Biochemist: The target is DndE, a DNA sulfur modification protein from Halomonas, and the binder is an antibody Fv.

Target: MLTDRKFSLTKKTEDRLKRAKQASGQSINQLANENFFLSLEKNFKVRLENLERPTMGTIKLDKSTWLGECQVVVEVALKNLYPSASPDEAAILWALHVESGI

Starting design: VH: DVKLVESGGGLVKLGGSLKLSCAASGFTFNNYFMSWVRQTPEKRLELVATIFRNSSFKYHPDTMKGRFTISRDNAKNTLYLQMSSLKSEDTALYYCARYSSGKDLSFEYWGQGTTLTVSS VL: DVVMTQTPLSLPVSLGDPASISCRSSQSLVYDKGISLLHWYLQKPGQSPKLLIYKASNRASGVPDKFSGSGSGTDFTLKISRVEAEDQGVYFCSQFAQLNGTFGGGTKLEIK

Predicted starting complex, target first:
Amino acid sequence: MLTDRKFSLTKKTEDRLKRAKQASGQSINQLANENFFLSLEKNFKVRLENLERPTMGTIKLDKSTWLGECQVVVEVALKNLYPSASPDEAAILWALHVESGI
Amino acid sequence: DVKLVESGGGLVKLGGSLKLSCAASGFTFNNYFMSWVRQTPEKRLELVATIFRNSSFKYHPDTMKGRFTISRDNAKNTLYLQMSSLKSEDTALYYCARYSSGKDLSFEYWGQGTTLTVSS
Amino acid sequence: DVVMTQTPLSLPVSLGDPASISCRSSQSLVYDKGISLLHWYLQKPGQSPKLLIYKASNRASGVPDKFSGSGSGTDFTLKISRVEAEDQGVYFCSQFAQLNGTFGGGTKLEIK
Repeated sequence: MLTDRKFSLTKKTEDRLKRAKQASGQSINQLANENFFLSLEKNFKVRLENLERPTMGTIKLDKSTWLGECQVVVEVALKNLYPSASPDEAAILWALHVESGI
Repeated sequence: DVKLVESGGGLVKLGGSLKLSCAASGFTFNNYFMSWVRQTPEKRLELVATIFRNSSFKYHPDTMKGRFTISRDNAKNTLYLQMSSLKSEDTALYYCARYSSGKDLSFEYWGQGTTLTVSS
Repeated sequence: DVVMTQTPLSLPVSLGDPASISCRSSQSLVYDKGISLLHWYLQKPGQSPKLLIYKASNRASGVPDKFSGSGSGTDFTLKISRVEAEDQGVYFCSQFAQLNGTFGGGTKLEIK
């Protein structure tokens, strides 16, 4: 499952979504959720053995704030894709999924 | 009161197409994940498709991919299922179902269903 | 796909007796510590399915406490402490530990 600690988007994603928020008025967590689900539609997957930590953004929120009512479905999807990922690895994988949807 | 009313079922020939509708009322439709679930003549229940709140994600099991497409119109509080290339095994009672806000992925409410019969 | 196996297929029960229905999954349904995404539905004759138990052991709103669910991982049980005529119908277990949620084949409970 995702970590109970606060976590962030990748730096690239955070910068892109700040601009999209200014243009659209949607919150960063709404935009993050949309891009996470786009990653699933694209069949994006990281090979866990090749997981490299990207440069992370500065906005840190807990999983309930990032995911809202999508929390269970997002965590189920991550567990299905990455059954052996630790909670901290799952947070990095989540951020990479959001980045792939941009 | 939550209400889900399916319509658009009927008799269709093999290889034909049909679009099902589900009218929703009694709740904020935009806040809920929705699914189509079918019950075969043998009474087995099968997930057909799931759609997330703003159509941000659509899921179809492999047996449904390419033939069935779930969609929604949040302005009309309506869920749809576009079916094509219909086969005899698609004969079933099709339910519209609402998830419990994604907390546990259970189907809290079900409609009455609409029947599709695929004939040779 | 996760295969859900229910036993028995048919369950004749005398009025007032307890009943027990088993559901087994081909894979673990554990979502998080102590939480299995296993649900039970009751379909009464001529009606749509209705949610009875969610996450293995939680009663849905309006469900009487004579219904209880138990189990974790791959083995689950639904118990009815005292069967009444209104409990007749087909009981289904289902899993959503994957996005491709699947259902058991059903258990038909009827008063003999």

Where is the site?

Structural biologist: It is mostly helical, around target E34, F37 and C70 to N80, with loop residues M1, G68 and E69. Numbering runs sequentially along each chain. All structures and binding effects here are computed, not measured.

Biochemist: How do heavy F33M and S101R together affect recognition?

Structural biologist: Predicted recognition is essentially the same, so the start remains the reference. In CDR-H1, methionine keeps phenylalanine's contact with target V73 but loses C70. In CDR-H3, arginine adds a salt bridge to target E69. The effects may cancel.

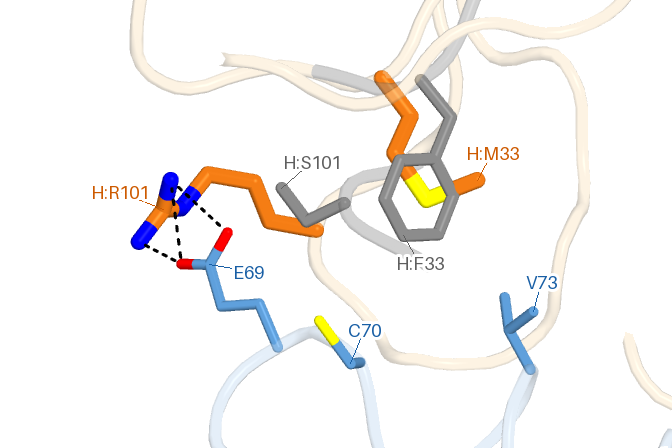
Heavy F33M and S101R near target E69, C70 and V73, with old side chains gray, new ones orange and target residues blue. Here and below, any dashes link polar atoms that lie close in one sampled model; some don't hold up in repeat predictions, and the text doesn't count them.

Biochemist: With heavy R53S and F57Y in CDR-H2, is binding tighter or looser?

Structural biologist: Tighter, by prediction, and this becomes the reference. Serine hydrogen-bonds to target E69, which arginine only grazed. Tyrosine keeps target F37, trades L40 and E41 for N33, E34 and C70, and bonds to Q30's backbone. Heavy K103 also pairs with E69. Neither change can be credited alone.

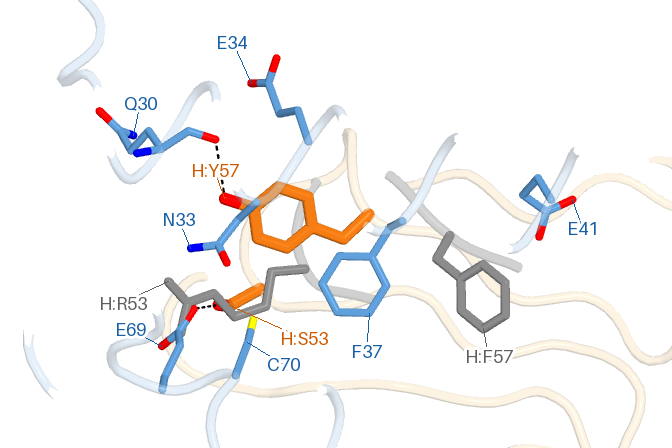
Heavy R53S and F57Y with target Q30, F37 and E69.

Biochemist: Is the target bound less tightly after light L99F?

Structural biologist: Yes, far less tightly in the prediction. This CDR-L3 leucine rests on target V73. The ring also reaches V76, but light Y31 loses V76 and light Q98 stops packing on target N80, suggesting crowding.

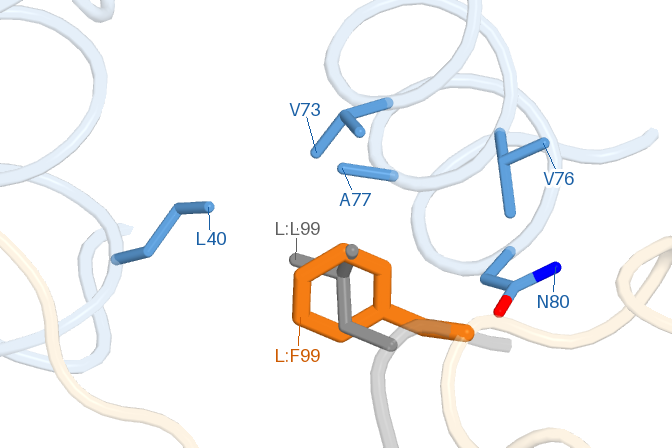
Light L99F with target V73, V76 and N80.

Biochemist: Does light A97I, in the same loop, disrupt binding?

Structural biologist: Yes, modelled binding suffers. Alanine only brushes target V76. Isoleucine meets K79, but light Q98 loses its hydrogen bond to target N80, perhaps displaced by the bulk.

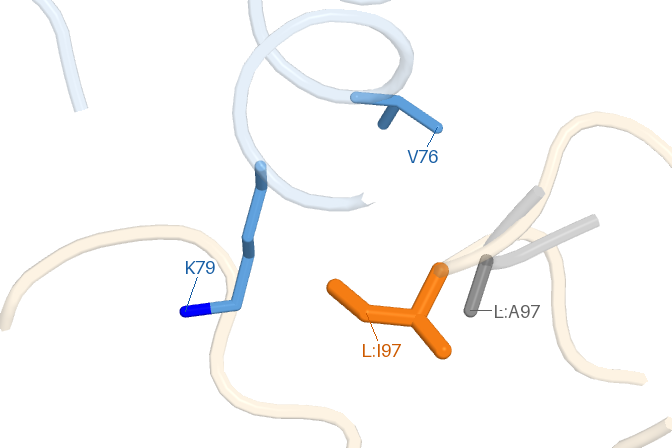
Light A97I with target V76 and K79.

Biochemist: Does heavy N54L in CDR-H2 weaken the interaction?

Structural biologist: No, the computed interaction is about the same, and the reference stays. Asparagine hardly reaches target E34, while leucine lies against C70. Losses elsewhere, including heavy K103's salt bridge, may offset that.

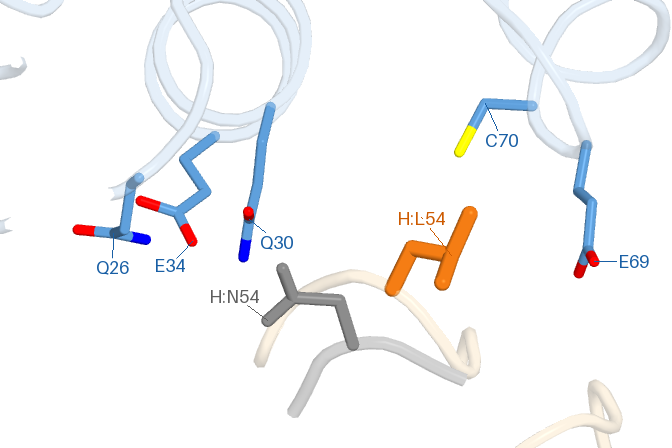
Heavy N54L with target E34 and C70.

Biochemist: What does light L37I in CDR-L1 do to recognition?

Structural biologist: Predicted recognition suffers. Both isomers only skim target V72 and V76, so local contacts don't explain it. Elsewhere, one salt bridge forms and another breaks.

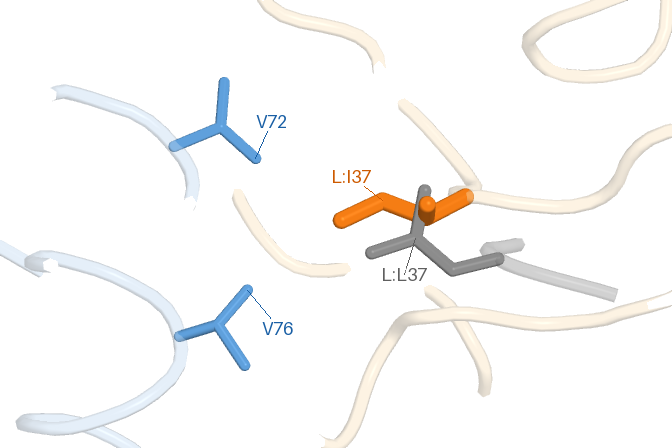
Light L37I with target V72 and V76.

Biochemist: Does heavy S56K in CDR-H2 tighten or loosen binding?

Structural biologist: It is predicted to tighten it, and joins the reference. Serine scarcely reaches target E34, whereas the long, positive lysine lies along it and forms a salt bridge, a plausible source of the gain. Heavy H60 and K65 also meet target E41.

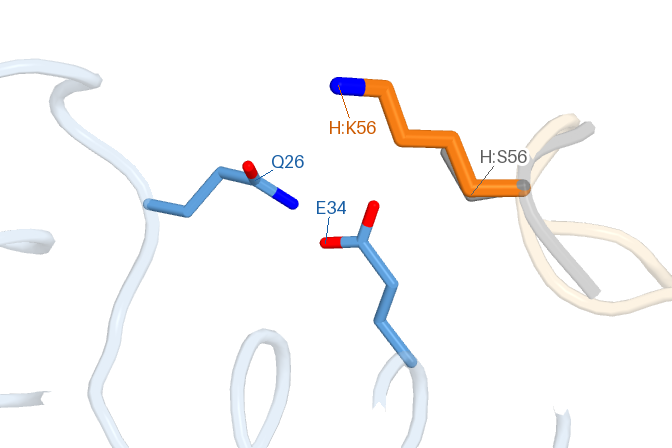
Heavy S56K with target Q26 and E34.

Biochemist: Is the target held less tightly with heavy Y57F and light S36Y?

Structural biologist: Yes, less tightly in the model. Without the hydroxyl, heavy 57 keeps target E34 and F37 but loses its hydrogen bonds to Q30 and N33. Light 36, in CDR-L1, has no lasting contact either way. That points to the heavy change, without isolating it.

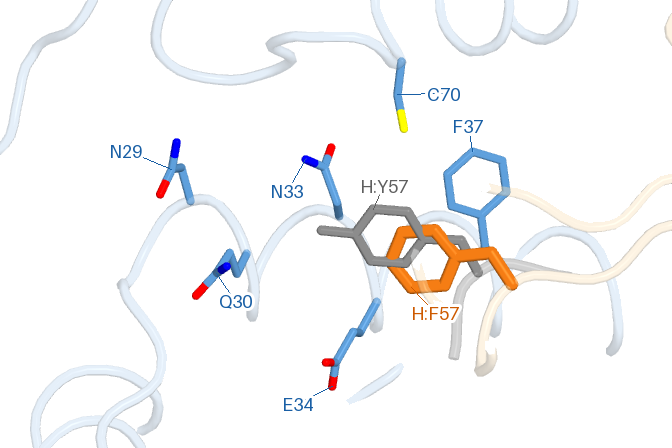
Heavy Y57F with target Q30, N33, E34 and F37.

Biochemist: Does heavy Y57N disrupt binding?

Structural biologist: Yes, computed binding drops. Asparagine bonds to target E34's backbone and still touches F37, but gives up Q30, N33 and C70. A small polar group apparently cannot replace the ring's reach.

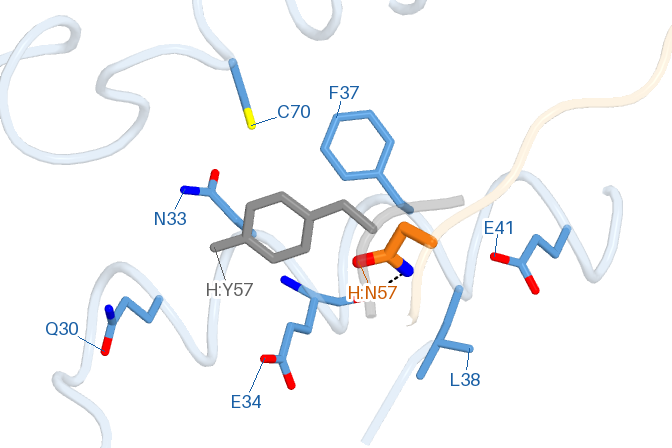
Heavy Y57N with target Q30, N33, E34, F37 and C70.

Biochemist: Does light Q98Y in CDR-L3 weaken the interaction?

Structural biologist: Yes, greatly, by prediction. Glutamine packs against target N80 and hydrogen-bonds to it, while tyrosine only packs. The amide probably suits this polar partner better.

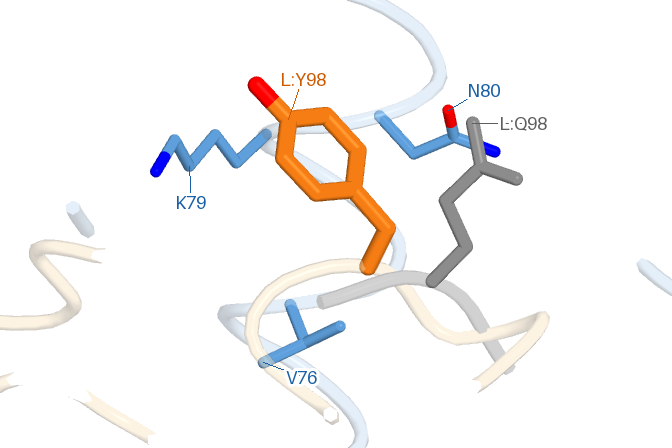
Light Q98Y with target K79 and N80.

Biochemist: How does heavy F33Y affect recognition?

Structural biologist: Modelled recognition suffers. Both rings lie against target E69, and tyrosine adds a bond to its backbone. Heavy H60 stops packing on target E41, but the contacts offer no clear explanation.

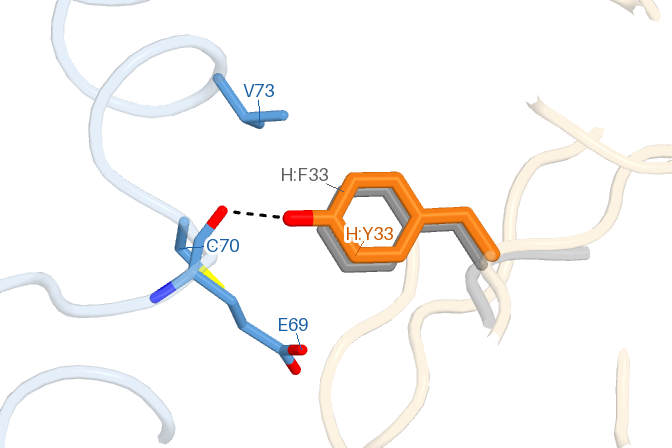
Heavy F33Y with target E69, C70 and V73.

Biochemist: With heavy Y57R and light Y31I, is binding tighter or looser?

Structural biologist: Much looser, the model predicts. Arginine keeps target F37 and pairs with E41 but loses tyrosine's hydrogen bonds. In CDR-L1, isoleucine gives up the bond to target E75 and merely grazes V72 and V76, which the ring covered. Either change could be responsible.

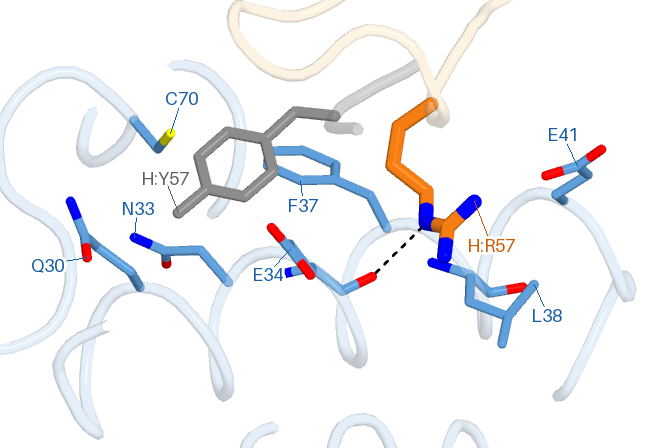
Heavy Y57R with target Q30, N33, F37 and E41.

Biochemist: Is the target bound less tightly after heavy F52N in CDR-H2?

Structural biologist: No, more tightly by prediction, giving a new reference. Asparagine trades packing on target F37 and V73 for a hydrogen bond to E69. Heavy Y57 leaves target Q30, N33 and E34 for V73, heavy K103 bonds to target G68's backbone, and light L99 gains target V76. Removing one ring may let its neighbours settle closer.

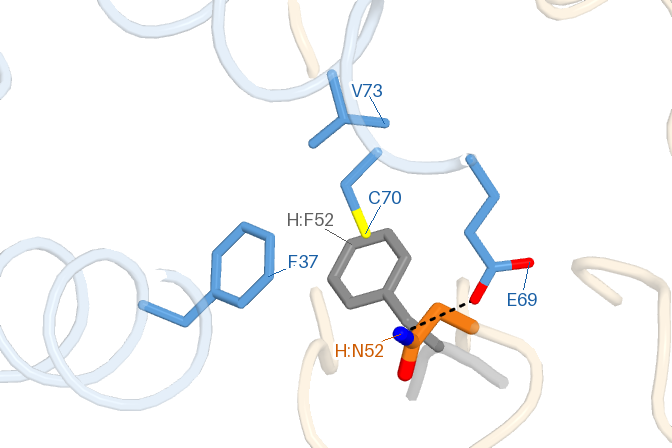
Heavy F52N with target F37, E69 and V73.

Biochemist: Does heavy N54R disrupt binding?

Structural biologist: Yes, severely in the model. Asparagine just skims target E69, and arginine just skims Q30. However, heavy N52, K56 and K103 lose their bonds to target E69, E34 and G68. Since leucine was tolerated earlier, arginine's length or charge may unsettle the loop.

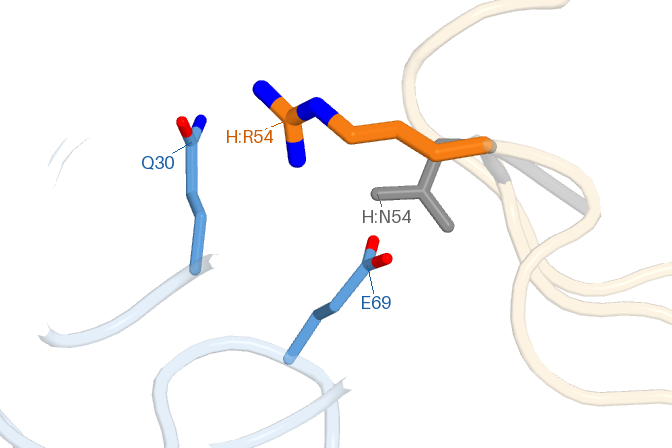
Heavy N54R with target Q30 and E69.

Biochemist: Do heavy F33Y and light Y31Q weaken the interaction?

Structural biologist: Yes, the predicted loss is large. Heavy Y33 again bonds to target E69's backbone, but loses C70. Glutamine abandons light Y31's packing on target M1, V72, E75 and V76 and its bond to E75. Both changes may contribute.

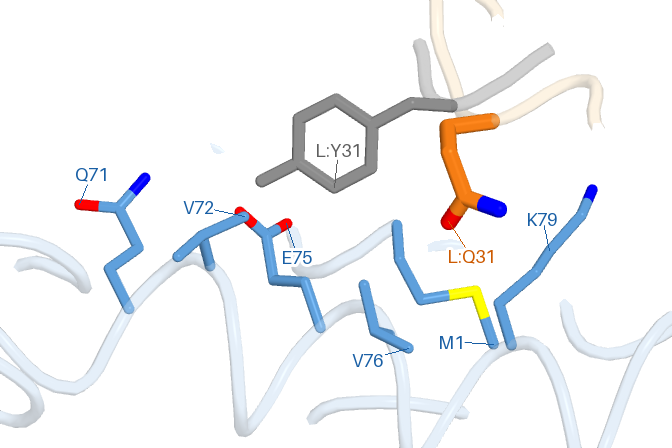
Light Y31Q with target M1, V72, E75 and V76.

Biochemist: What does heavy Y57M do to recognition?

Structural biologist: Computed recognition suffers. Tyrosine now spans target F37 and V73, while methionine holds only F37. A flexible chain seems a poor substitute for the broad ring.

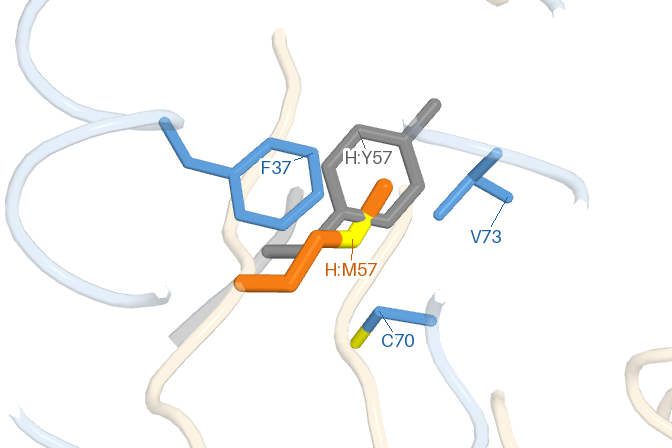
Heavy Y57M with target F37 and V73.

Biochemist: Does light Y31N tighten or loosen binding?

Structural biologist: It loosens predicted binding greatly. Asparagine keeps only target M1, losing V72, V76 and the bond to E75, despite a new salt bridge from light D32 to target K79. This lone change suggests the tyrosine itself matters.

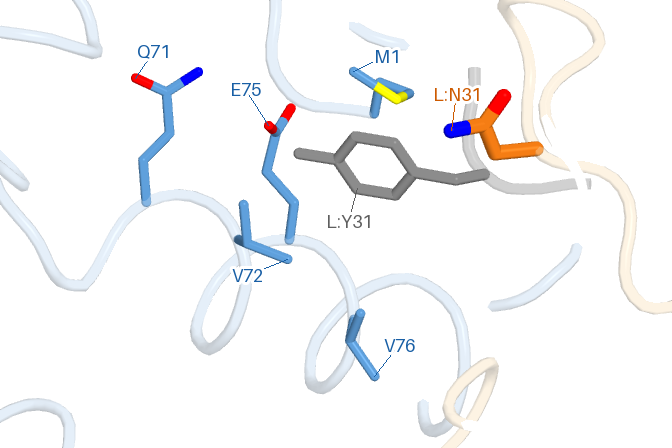
Light Y31N with target M1, V72, E75 and V76.

Biochemist: Which design is best overall?

Structural biologist: The one carrying heavy F52N, R53S, S56K and F57Y, all in CDR-H2. It is predicted to bind far better than the start, with a confidently modelled interface.

Final design: VH: DVKLVESGGGLVKLGGSLKLSCAASGFTFNNYFMSWVRQTPEKRLELVATINSNSKYKYHPDTMKGRFTISRDNAKNTLYLQMSSLKSEDTALYYCARYSSGKDLSFEYWGQGTTLTVSS VL: DVVMTQTPLSLPVSLGDPASISCRSSQSLVYDKGISLLHWYLQKPGQSPKLLIYKASNRASGVPDKFSGSGSGTDFTLKISRVEAEDQGVYFCSQFAQLNGTFGGGTKLEIK

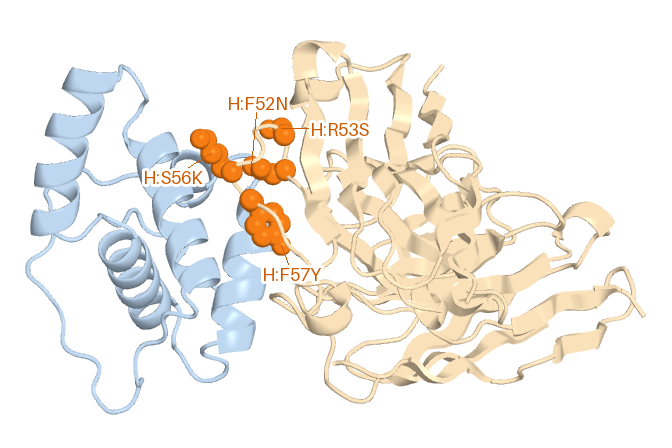
The final complex, with the target pale blue, the binder pale orange and side chains differing from the start as orange spheres.

Biochemist: So what does this target want from a binder?

Structural biologist: The predictions favor hydrophobic cover for its helices and polar partners for its glutamates. Light Y31 covers target V72 and V76 while bonding to E75, and heavy Y57 spans target F37 and V73. Heavy F33 and L105 and light L99 complete the packing. Small polar side chains at heavy 52 and 53 suit target E69, lysine at heavy 56 suits E34, and glutamine at light 98 suits N80. Heavy K103 reaches target G68's backbone.

They disfavor replacing either tyrosine, enlarging light 97 to 99, and introducing tyrosine at heavy 33, arginine at heavy 54 or isoleucine at light 37. A new contact often fails to help when neighbouring ones are lost.